Sequential edits to an antibody Fv designed against a 2Fe-2S ferredoxin

The target was a 2Fe-2S ferredoxin from Cyanophyceae.

Target sequence: MQSNSGIKVLICCNRTCRKSGSSRIFEIFKTNPIPEVEVIKVGCLGECGNGPMVLILPEEIWYWQVQPDEVSMIIQKHLRGHSPIKTMLYPKFHHN

Starting Fv, numbered sequentially along each chain: VH: QVQLVQSGAEVKKPGSSVKVSCKASGGSFSLRLSHWVRQAPGQGLEYLGYILPRNDVTNYNEKFKGRVTITADKSTSTAYMELSSLRSEDTAVYYCARNAYLGTTGWLAYWGQGTMVTVSS VL: DVVMTQSPLSLPVTLGQPASISCRSSQSRVYSDGDYYLYWFQQRPGQSPRRLIYKASNRDSGVPDRFSGSGSGTDFTLKISRVEAEDVGVYYCMQVGRSHATFGQGTKLEIK

The predicted pose of the binder on its target:
């Protein structure tokens, strides 16, 4: 059962996303734990070919084509600093 | 346009359970949060929890943890809320709601018609 | 958990006059573009809630321009520039917290 409180970071780990580095992305999140943030491996998030996808709940912020070297920015600026990273937002679901 | 149609009114005895359905048409059912909110007669709105249907990720208001279960059936585009161990205080209209397709417009954009649940002995 | 406090709880207004409803949250969250996770809903008698305002100040499609939202930090306001009979109902603010949404107590707008 998943935790019923706090921020949830969903990382797409289907085959396509794994080939693009999502397993490494998950590892980086897990080795840098943040209070009240739960990191969850999930299957397909429904946006095939646009991965690796990272979805942050409850905000419903979608990041796309996330690379392992970008994860520290998500951790520091968004999750610790409360400032979503506009240049990484999935444009299909987010407009500036 | 998203439309949400809920199951009909229910009368239940204390100690039993109720399961309310919410069928969605239009929009992307699986990729957006589905929510449940209730309103006791003459009272304000009270949030129960959400589900992301694609991955069955849920979160519940702590007041209702242990009694509320939210599920989804992606094949029928239907969300469900089950409330167990009913008490008279659970008499309320139960609403489903959904987030907008664009994340920038956010939460609870579309609402169902509501389902009256009456708990009486 | 976030606590949302509305004022006033009852708001009798003369037709054609302005109305103002305040909402204070115990916490707030800001998007990088300055927006807030703060929403306003209208519930007419016998109807489901309807979203009026998203992200503190943005009117939903189909909401008349006499409705406006404003505010920053923890203090937010819904204004109706000229109240019409169809505006009768209960107005709720809501903020998305870390784990779930929290509604204010509601403000009942009535024509006096």
């Amino acid at each position: 059962m998943q935790s019923n409180s706090g921020i949830k970071v969903l990382i797409c780990c289907n085959r396509t996303c794994r080939k693009s580095g999502s397993s490494r992305i998950f590892e980086i999140f897990k080795t840098n734990p943040i209070p009240e943030v739960e990191v969850i491996k999930v299957g397909c998030l429904g946006e095939c070919g646009n991965g690796p996808m990272v979805l942050i709940l409850p905000e419903e912020i979608w990041y796309w084509q996330v690379q392992p070297d970008e994860v520290s920015m998500i951790i520091q600026k968004h999750l610790r600093g409360h400032s979503p990273i506009k240049t990484m937002l999935y444009p299909k679901f987010h407009h500036n | 346009q998203v439309q949400l149609v809920q199951s009909g009114a229910e009368v239940k005895k204390p100690g039993s359970s109720v399961k309310v359905s919410c069928k969605a048409s239009g929009g992307s059912f699986s990729l957006r949060l589905s929510h449940w909110v209730r309103q006791a007669p003459g009272q304000g709105l009270e949030y129960l929890g959400y589900i992301l249907p694609r991955n069955d990720v849920t979160n519940y208001n702590e007041k209702f943890k242990g009694r509320v279960t939210i599920t989804a059936d992606k094949s029928t585009s239907t969300a469900y809320m089950e409330l167990s161990s009913l008490r008279s205080e659970d008499t309320a209209v139960y609403y489903c709601a959904r987030n907008a397709y664009l994340g920038t417009t956010g939460w609870l954009a579309y609402w169902g018609q509501g389902t009256m649940v009456t708990v009486s002995s | 958990d976030v606590v949302m406090t509305q004022s006033p709880l009852s708001l009798p207004v003369t037709l054609g006059q302005p109305a103002s409803i305040s909402c204070r949250s115990s916490q707030s969250r800001v998007y990088s573009d300055g927006d807030y996770y703060l929403y306003w809903f209208q519930q007419r008698p016998g109807q489901s809630p309807r979203r009026l305002i998203y992200k503190a100040s943005n009117r939903d499609s189909g909401v008349p321009d006499r409705f406006s939202g404003s505010g920053s930090g923890t203090d937010f306001t819904l204004k109706i520039s000229r109240v019409e009979a169809e505006d009768v109902g209960v107005y709720y603010c809501m903020q998305v917290g870390r784990s779930h949404a929290t509604f204010g107590q509601g403000t009942k707008l009535e024509i006096k």

All structures, and every judgment of an edit's effect on binding, were computed rather than measured.

In round 1, when light Y37I and R98K were applied, predicted binding persisted about unchanged, and the starting design remained the baseline. Light Tyr37 had hydrogen-bonded to and rested against target Glu59, which isoleucine scarcely reached. Light Lys98 gave up arginine's packing against target Ile7 but, being positive too, kept the salt bridge to target Glu36.

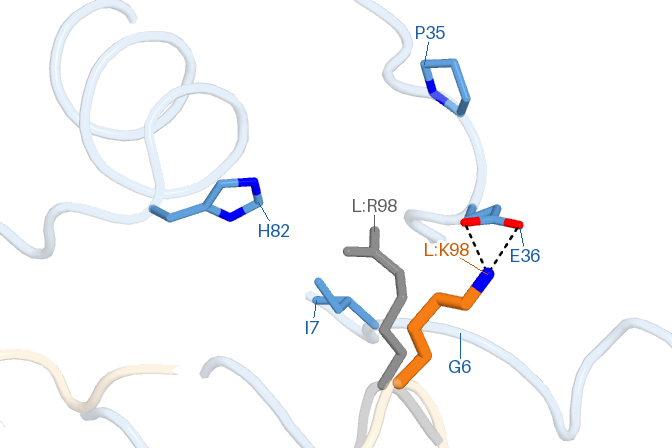
Light R98K near target Ile7 and Glu36, with the old side chain gray, the new one orange and target residues blue. Throughout, dashed lines are the polar contacts of just the one model drawn; a bond that most other predictions lack is treated as absent in the text.

For heavy L102N in round 2, the computed verdict was favorable, and the edit was kept. In CDR-H3, Leu102 had only grazed target Lys92, whereas asparagine lay against target His95 and hydrogen-bonded to its backbone, as heavy Thr104 now did too. A polar amide probably suited the available backbone groups of the target's C-terminal tail.

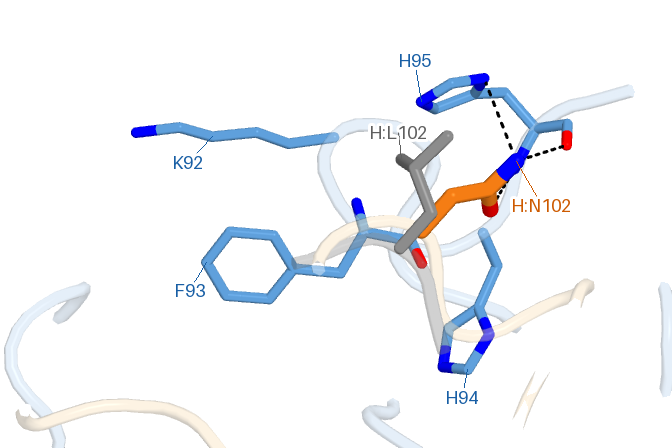
Heavy L102N beside target Lys92 through His95.

For the round 3 variant, light V30D with R98Y, predicted affinity held steady, leaving the baseline in place. Light position 30 stayed marginal, near target His82. Light Tyr98 lacked the backbone hydrogen bond that arginine made to target Ile7 in this baseline, but its ring met target Ile7 and His82, perhaps an even trade.

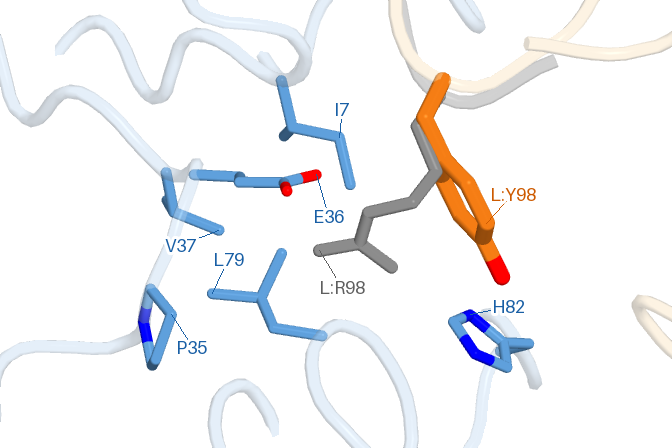
Light R98Y with target Ile7, Glu36 and His82.

Round 4 evaluated heavy Y101H with light Y37F, and the result was a tighter predicted binder, which became the baseline. Heavy His101 made less contact with target Phe93 than tyrosine had, while light Phe37 still lay against target Glu59 without the hydroxyl. These contacts did not explain the gain, and neither edit could be credited alone.

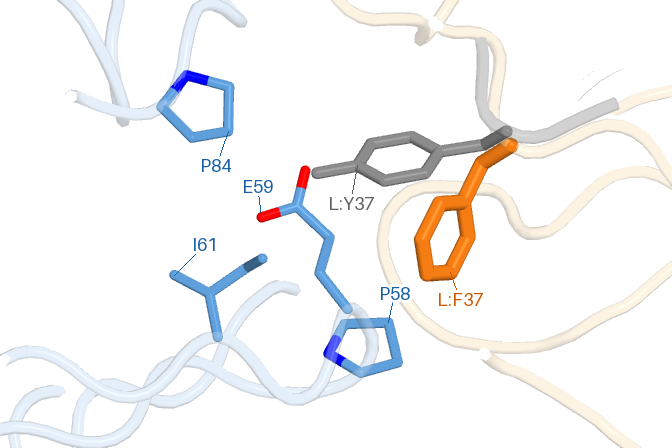
Light Y37F with target Glu59 and Ile61.

The modelled outcome for heavy L52I in round 5 was a large loss against the baseline, and the edit was discarded. Leu52, in CDR-H2, had only brushed target Leu10 and Leu55, and the variant could not be placed reliably on the target. Branching nearer the backbone may have disturbed the loop, but no dependable contacts could show this.

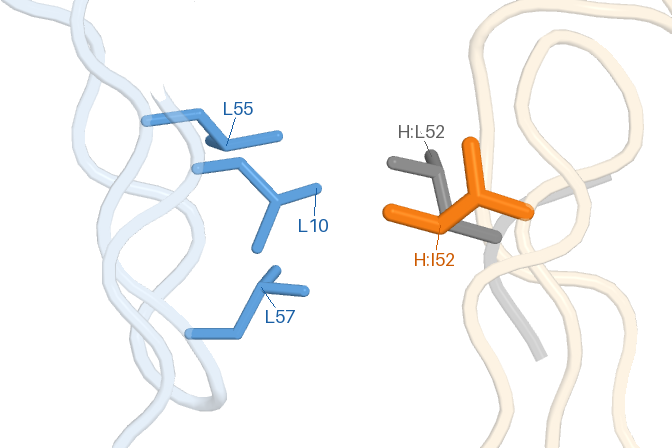
Heavy L52I with target Leu10, Leu55 and Leu57.

When heavy R54I and G103A were applied in round 6, binding was predicted to strengthen, and both were carried forward. Heavy Ile54 kept arginine's contact with the nonpolar target Leu45, now without a charge. Heavy Ala103 retained the backbone hydrogen bond to target Phe93 and added packing against target His94. Either change might have outweighed the loss of heavy Tyr50's contact with target Pro58 and heavy Asn55's bond to the target Cys44 backbone.

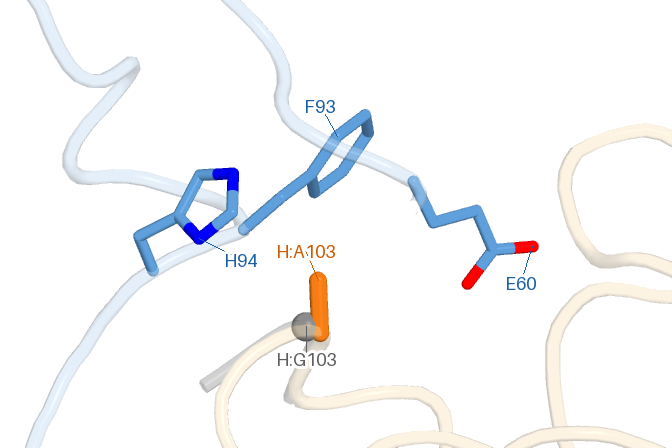
Heavy G103A with target Glu60, Phe93 and His94.

For the reversion heavy H101Y in round 7, the computed verdict was neutral, so histidine stayed. Both rings rested against target Phe93 in this background, suggesting that either aromatic residue served.

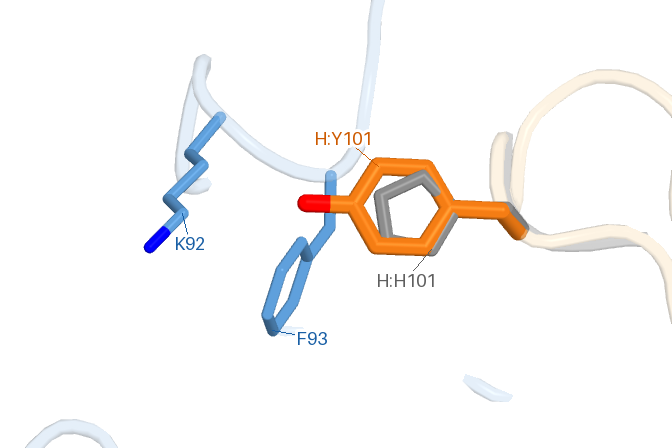
Heavy H101Y with target Lys92 and Phe93.

For the heavy V57F variant of round 8, predicted affinity declined, and valine was retained. Phenylalanine kept this CDR-H2 position's contacts with target Lys8 and Leu10 and also reached target Ile40 and Leu57. However, heavy Asn55 lost target Val42, and heavy Asn59 lost target Lys8. The bulky ring apparently gained its contacts at its neighbors' expense.

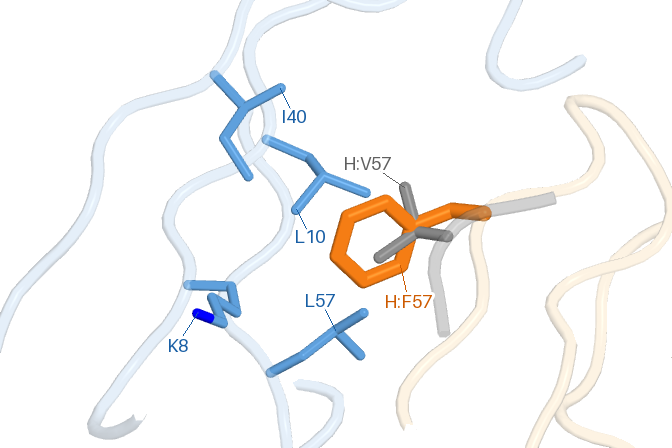
Heavy V57F with target Lys8, Leu10, Ile40 and Leu57.

Round 9 evaluated heavy Y50Q with N99L, giving a far looser predicted binder that was not kept. Heavy position 50 exchanged target Leu57 for Pro58. Heavy Leu99 could not reproduce asparagine's hydrogen bond to target Glu60, which also lost its bond to the heavy Leu33 backbone, and CDR-H2 lost packing against target Lys8 and Val42. New polar contacts, including a salt bridge from heavy Arg32 to target Glu60, did not compensate. Depriving that carboxylate of its hydrogen bonds was plausibly costly, although the edits were not separated.

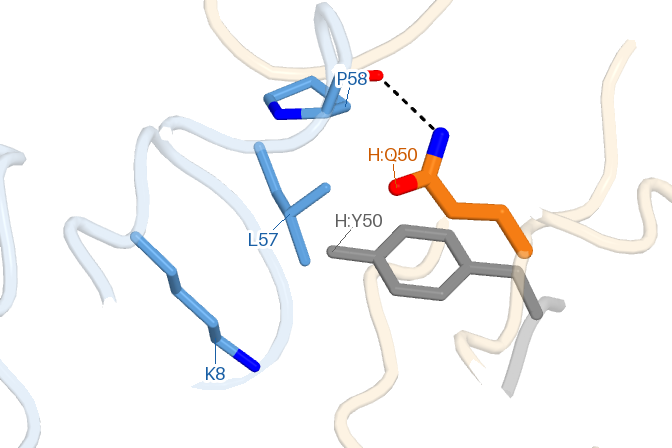
Heavy Y50Q with target Lys8, Leu57 and Pro58.

The predicted outcome for light Y31F in round 10 was a wash, and the baseline stood. The CDR-L1 ring stayed against target Glu59 and also met target Pro84, so its hydroxyl appeared dispensable.

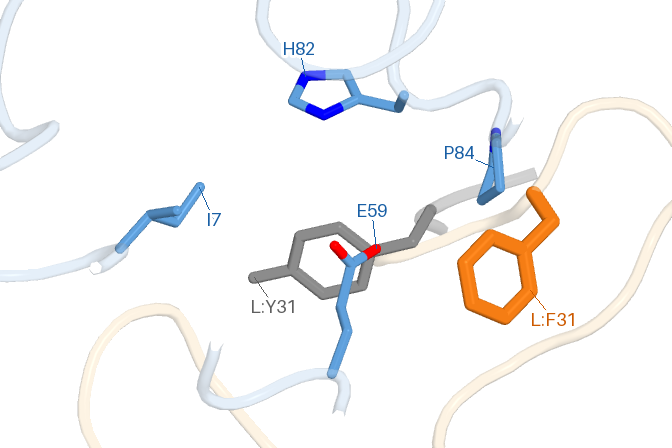
Light Y31F with target Glu59, His82 and Pro84.

When light S32D was applied in round 11, binding was expected to remain much the same, and serine was kept. Serine had only skimmed target His82 and Ser83, and aspartate skimmed His82 alone, its charge finding no partner. Heavy Tyr60 lost a backbone hydrogen bond to target Asn4 without evident cost.

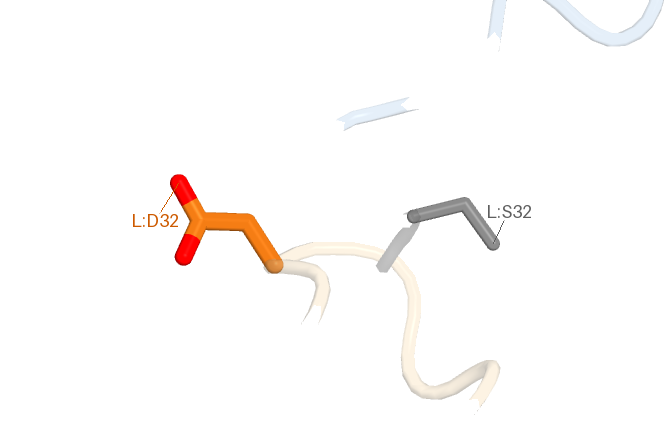
Light S32D, with the old binder laid onto the new pose and no target residue close enough to draw.

For heavy H101L with N102G in round 12, the computed verdict was strongly unfavorable, and both were dropped. Heavy Leu101 still contacted target Phe93, but heavy Gly102 lacked the amide that had bonded to the target His95 backbone. Heavy Thr104 lost its bond there too, and heavy Ala103 came off target His94. This loosening of the tail agreed with round 2, though a cost from H101L could not be excluded.

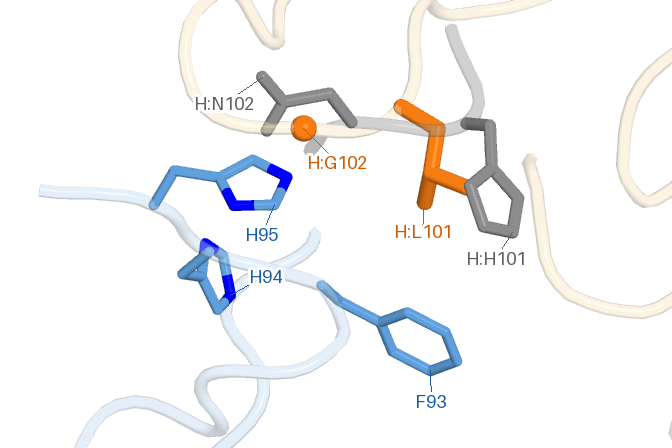
Heavy H101L and N102G with target Phe93, His94 and His95.

For the heavy W107H variant of round 13, predicted affinity improved, and it became the baseline. In CDR-H3, Trp107 had rested on target Pro58 and hydrogen-bonded to its backbone. Histidine bonded to the backbones of both target Pro58 and Glu59 and lay against the latter. Heavy Tyr50 regained target Pro58 and light Phe37 reached target Ile61, while light Tyr31 left target Glu59. The smaller ring, with its two nitrogens, probably fitted this target loop more closely.

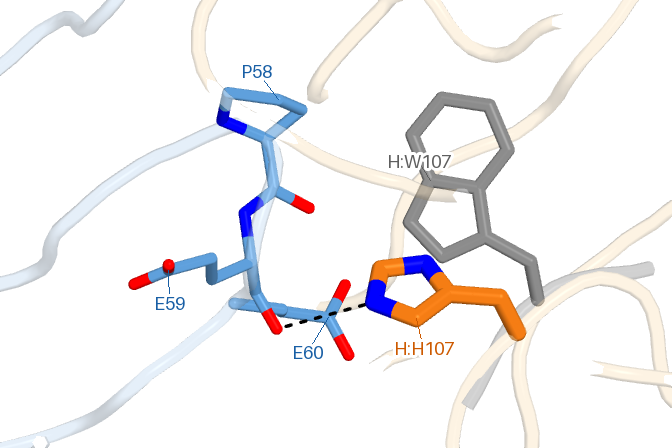
Heavy W107H with target Pro58, Glu59 and Glu60.

Round 14 evaluated light D33W, which was modelled to bind about as tightly as the baseline and was not adopted. Aspartate had formed a salt bridge with target Lys86. Tryptophan instead spread over target His82, Ser83 and Pro84 and hydrogen-bonded to the His82 backbone, seemingly replacing a charge pair with contacts of similar worth.

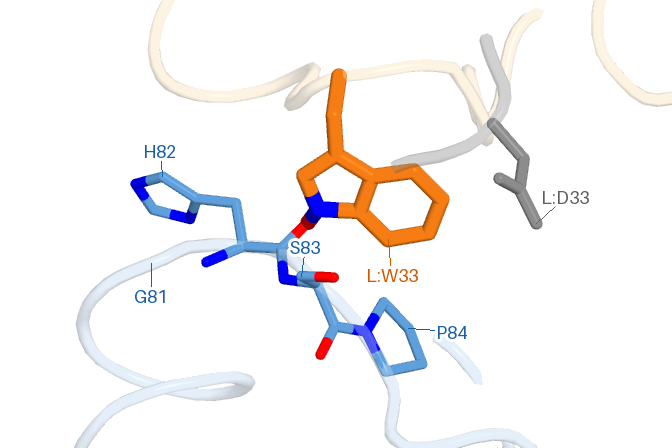
Light D33W beside target Gly81 through Pro84, with the old binder laid onto the new pose.

The predicted outcome for light Y31H with F37Y in round 15 was neither gain nor loss, and the baseline held. Light His31 largely gave up tyrosine's packing against target His82 and Pro84, and light Tyr37 kept target Glu59 but lost Ile61. A new contact between heavy Leu31 and target Trp62 may have offset these losses.

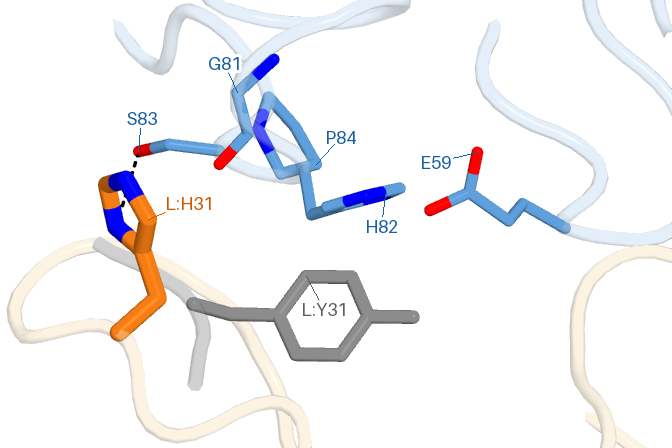
Light Y31H with target His82, Ser83 and Pro84.

When heavy L33K and light S99A were applied in round 16, binding was predicted to weaken greatly, and neither was kept. In CDR-H1, Lys33 preserved leucine's contacts with target Leu57 and Glu60 and hydrogen-bonded to the target Pro58 backbone, while heavy His107 lost its bond there. Light position 99 remained peripheral. Elsewhere, some packing against target Lys8 and Lys86 was lost, although heavy Thr58 gained a bond to Lys8. Burying a charge beside target Leu57 was a plausible cause, but it was not tested alone.

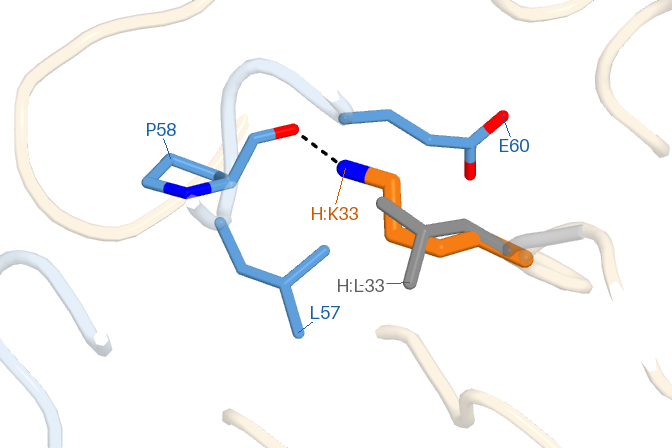
Heavy L33K with target Leu57, Pro58 and Glu60.

The best design was that of round 13, carrying heavy R54I, Y101H, L102N, G103A and W107H with light Y37F. It was predicted to bind far better than the starting Fv, with a confidently modelled interface.

Final Fv: VH: QVQLVQSGAEVKKPGSSVKVSCKASGGSFSLRLSHWVRQAPGQGLEYLGYILPINDVTNYNEKFKGRVTITADKSTSTAYMELSSLRSEDTAVYYCARNAHNATTGHLAYWGQGTMVTVSS VL: DVVMTQSPLSLPVTLGQPASISCRSSQSRVYSDGDYFLYWFQQRPGQSPRRLIYKASNRDSGVPDRFSGSGSGTDFTLKISRVEAEDVGVYYCMQVGRSHATFGQGTKLEIK

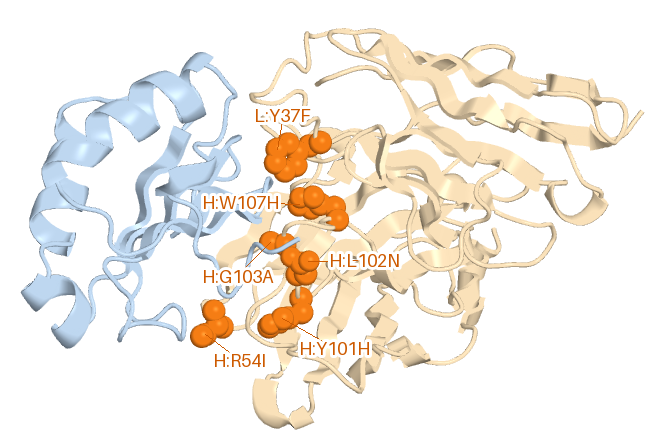
The final complex, with the target pale blue, the binder pale orange and side chains that differ from the start as orange spheres.

Overall, the predictions favored compact polar side chains that hydrogen-bonded to the target's backbone: heavy Asn102 at target His95, and heavy His107 at target Pro58 and Glu59. Around these, the favored design had an aromatic ring at heavy 101 and alanine at heavy 103 against the tail, with heavy Asn99 bonding to target Glu60. Heavy Leu33, Tyr50, Ile54 and Val57 supplied nonpolar surface for target Leu57, Leu45 and Leu10. The light chain placed a ring against target Glu59 and aspartates at target Lys86, but tolerated varied substitutions. The predictions disfavored isoleucine at heavy 52 and a bulky ring at heavy 57. On the less direct evidence of paired edits, they also disfavored a positive charge at heavy 33, loss of the ring at heavy 50 or 101, and removal of the amide at heavy 99 or 102.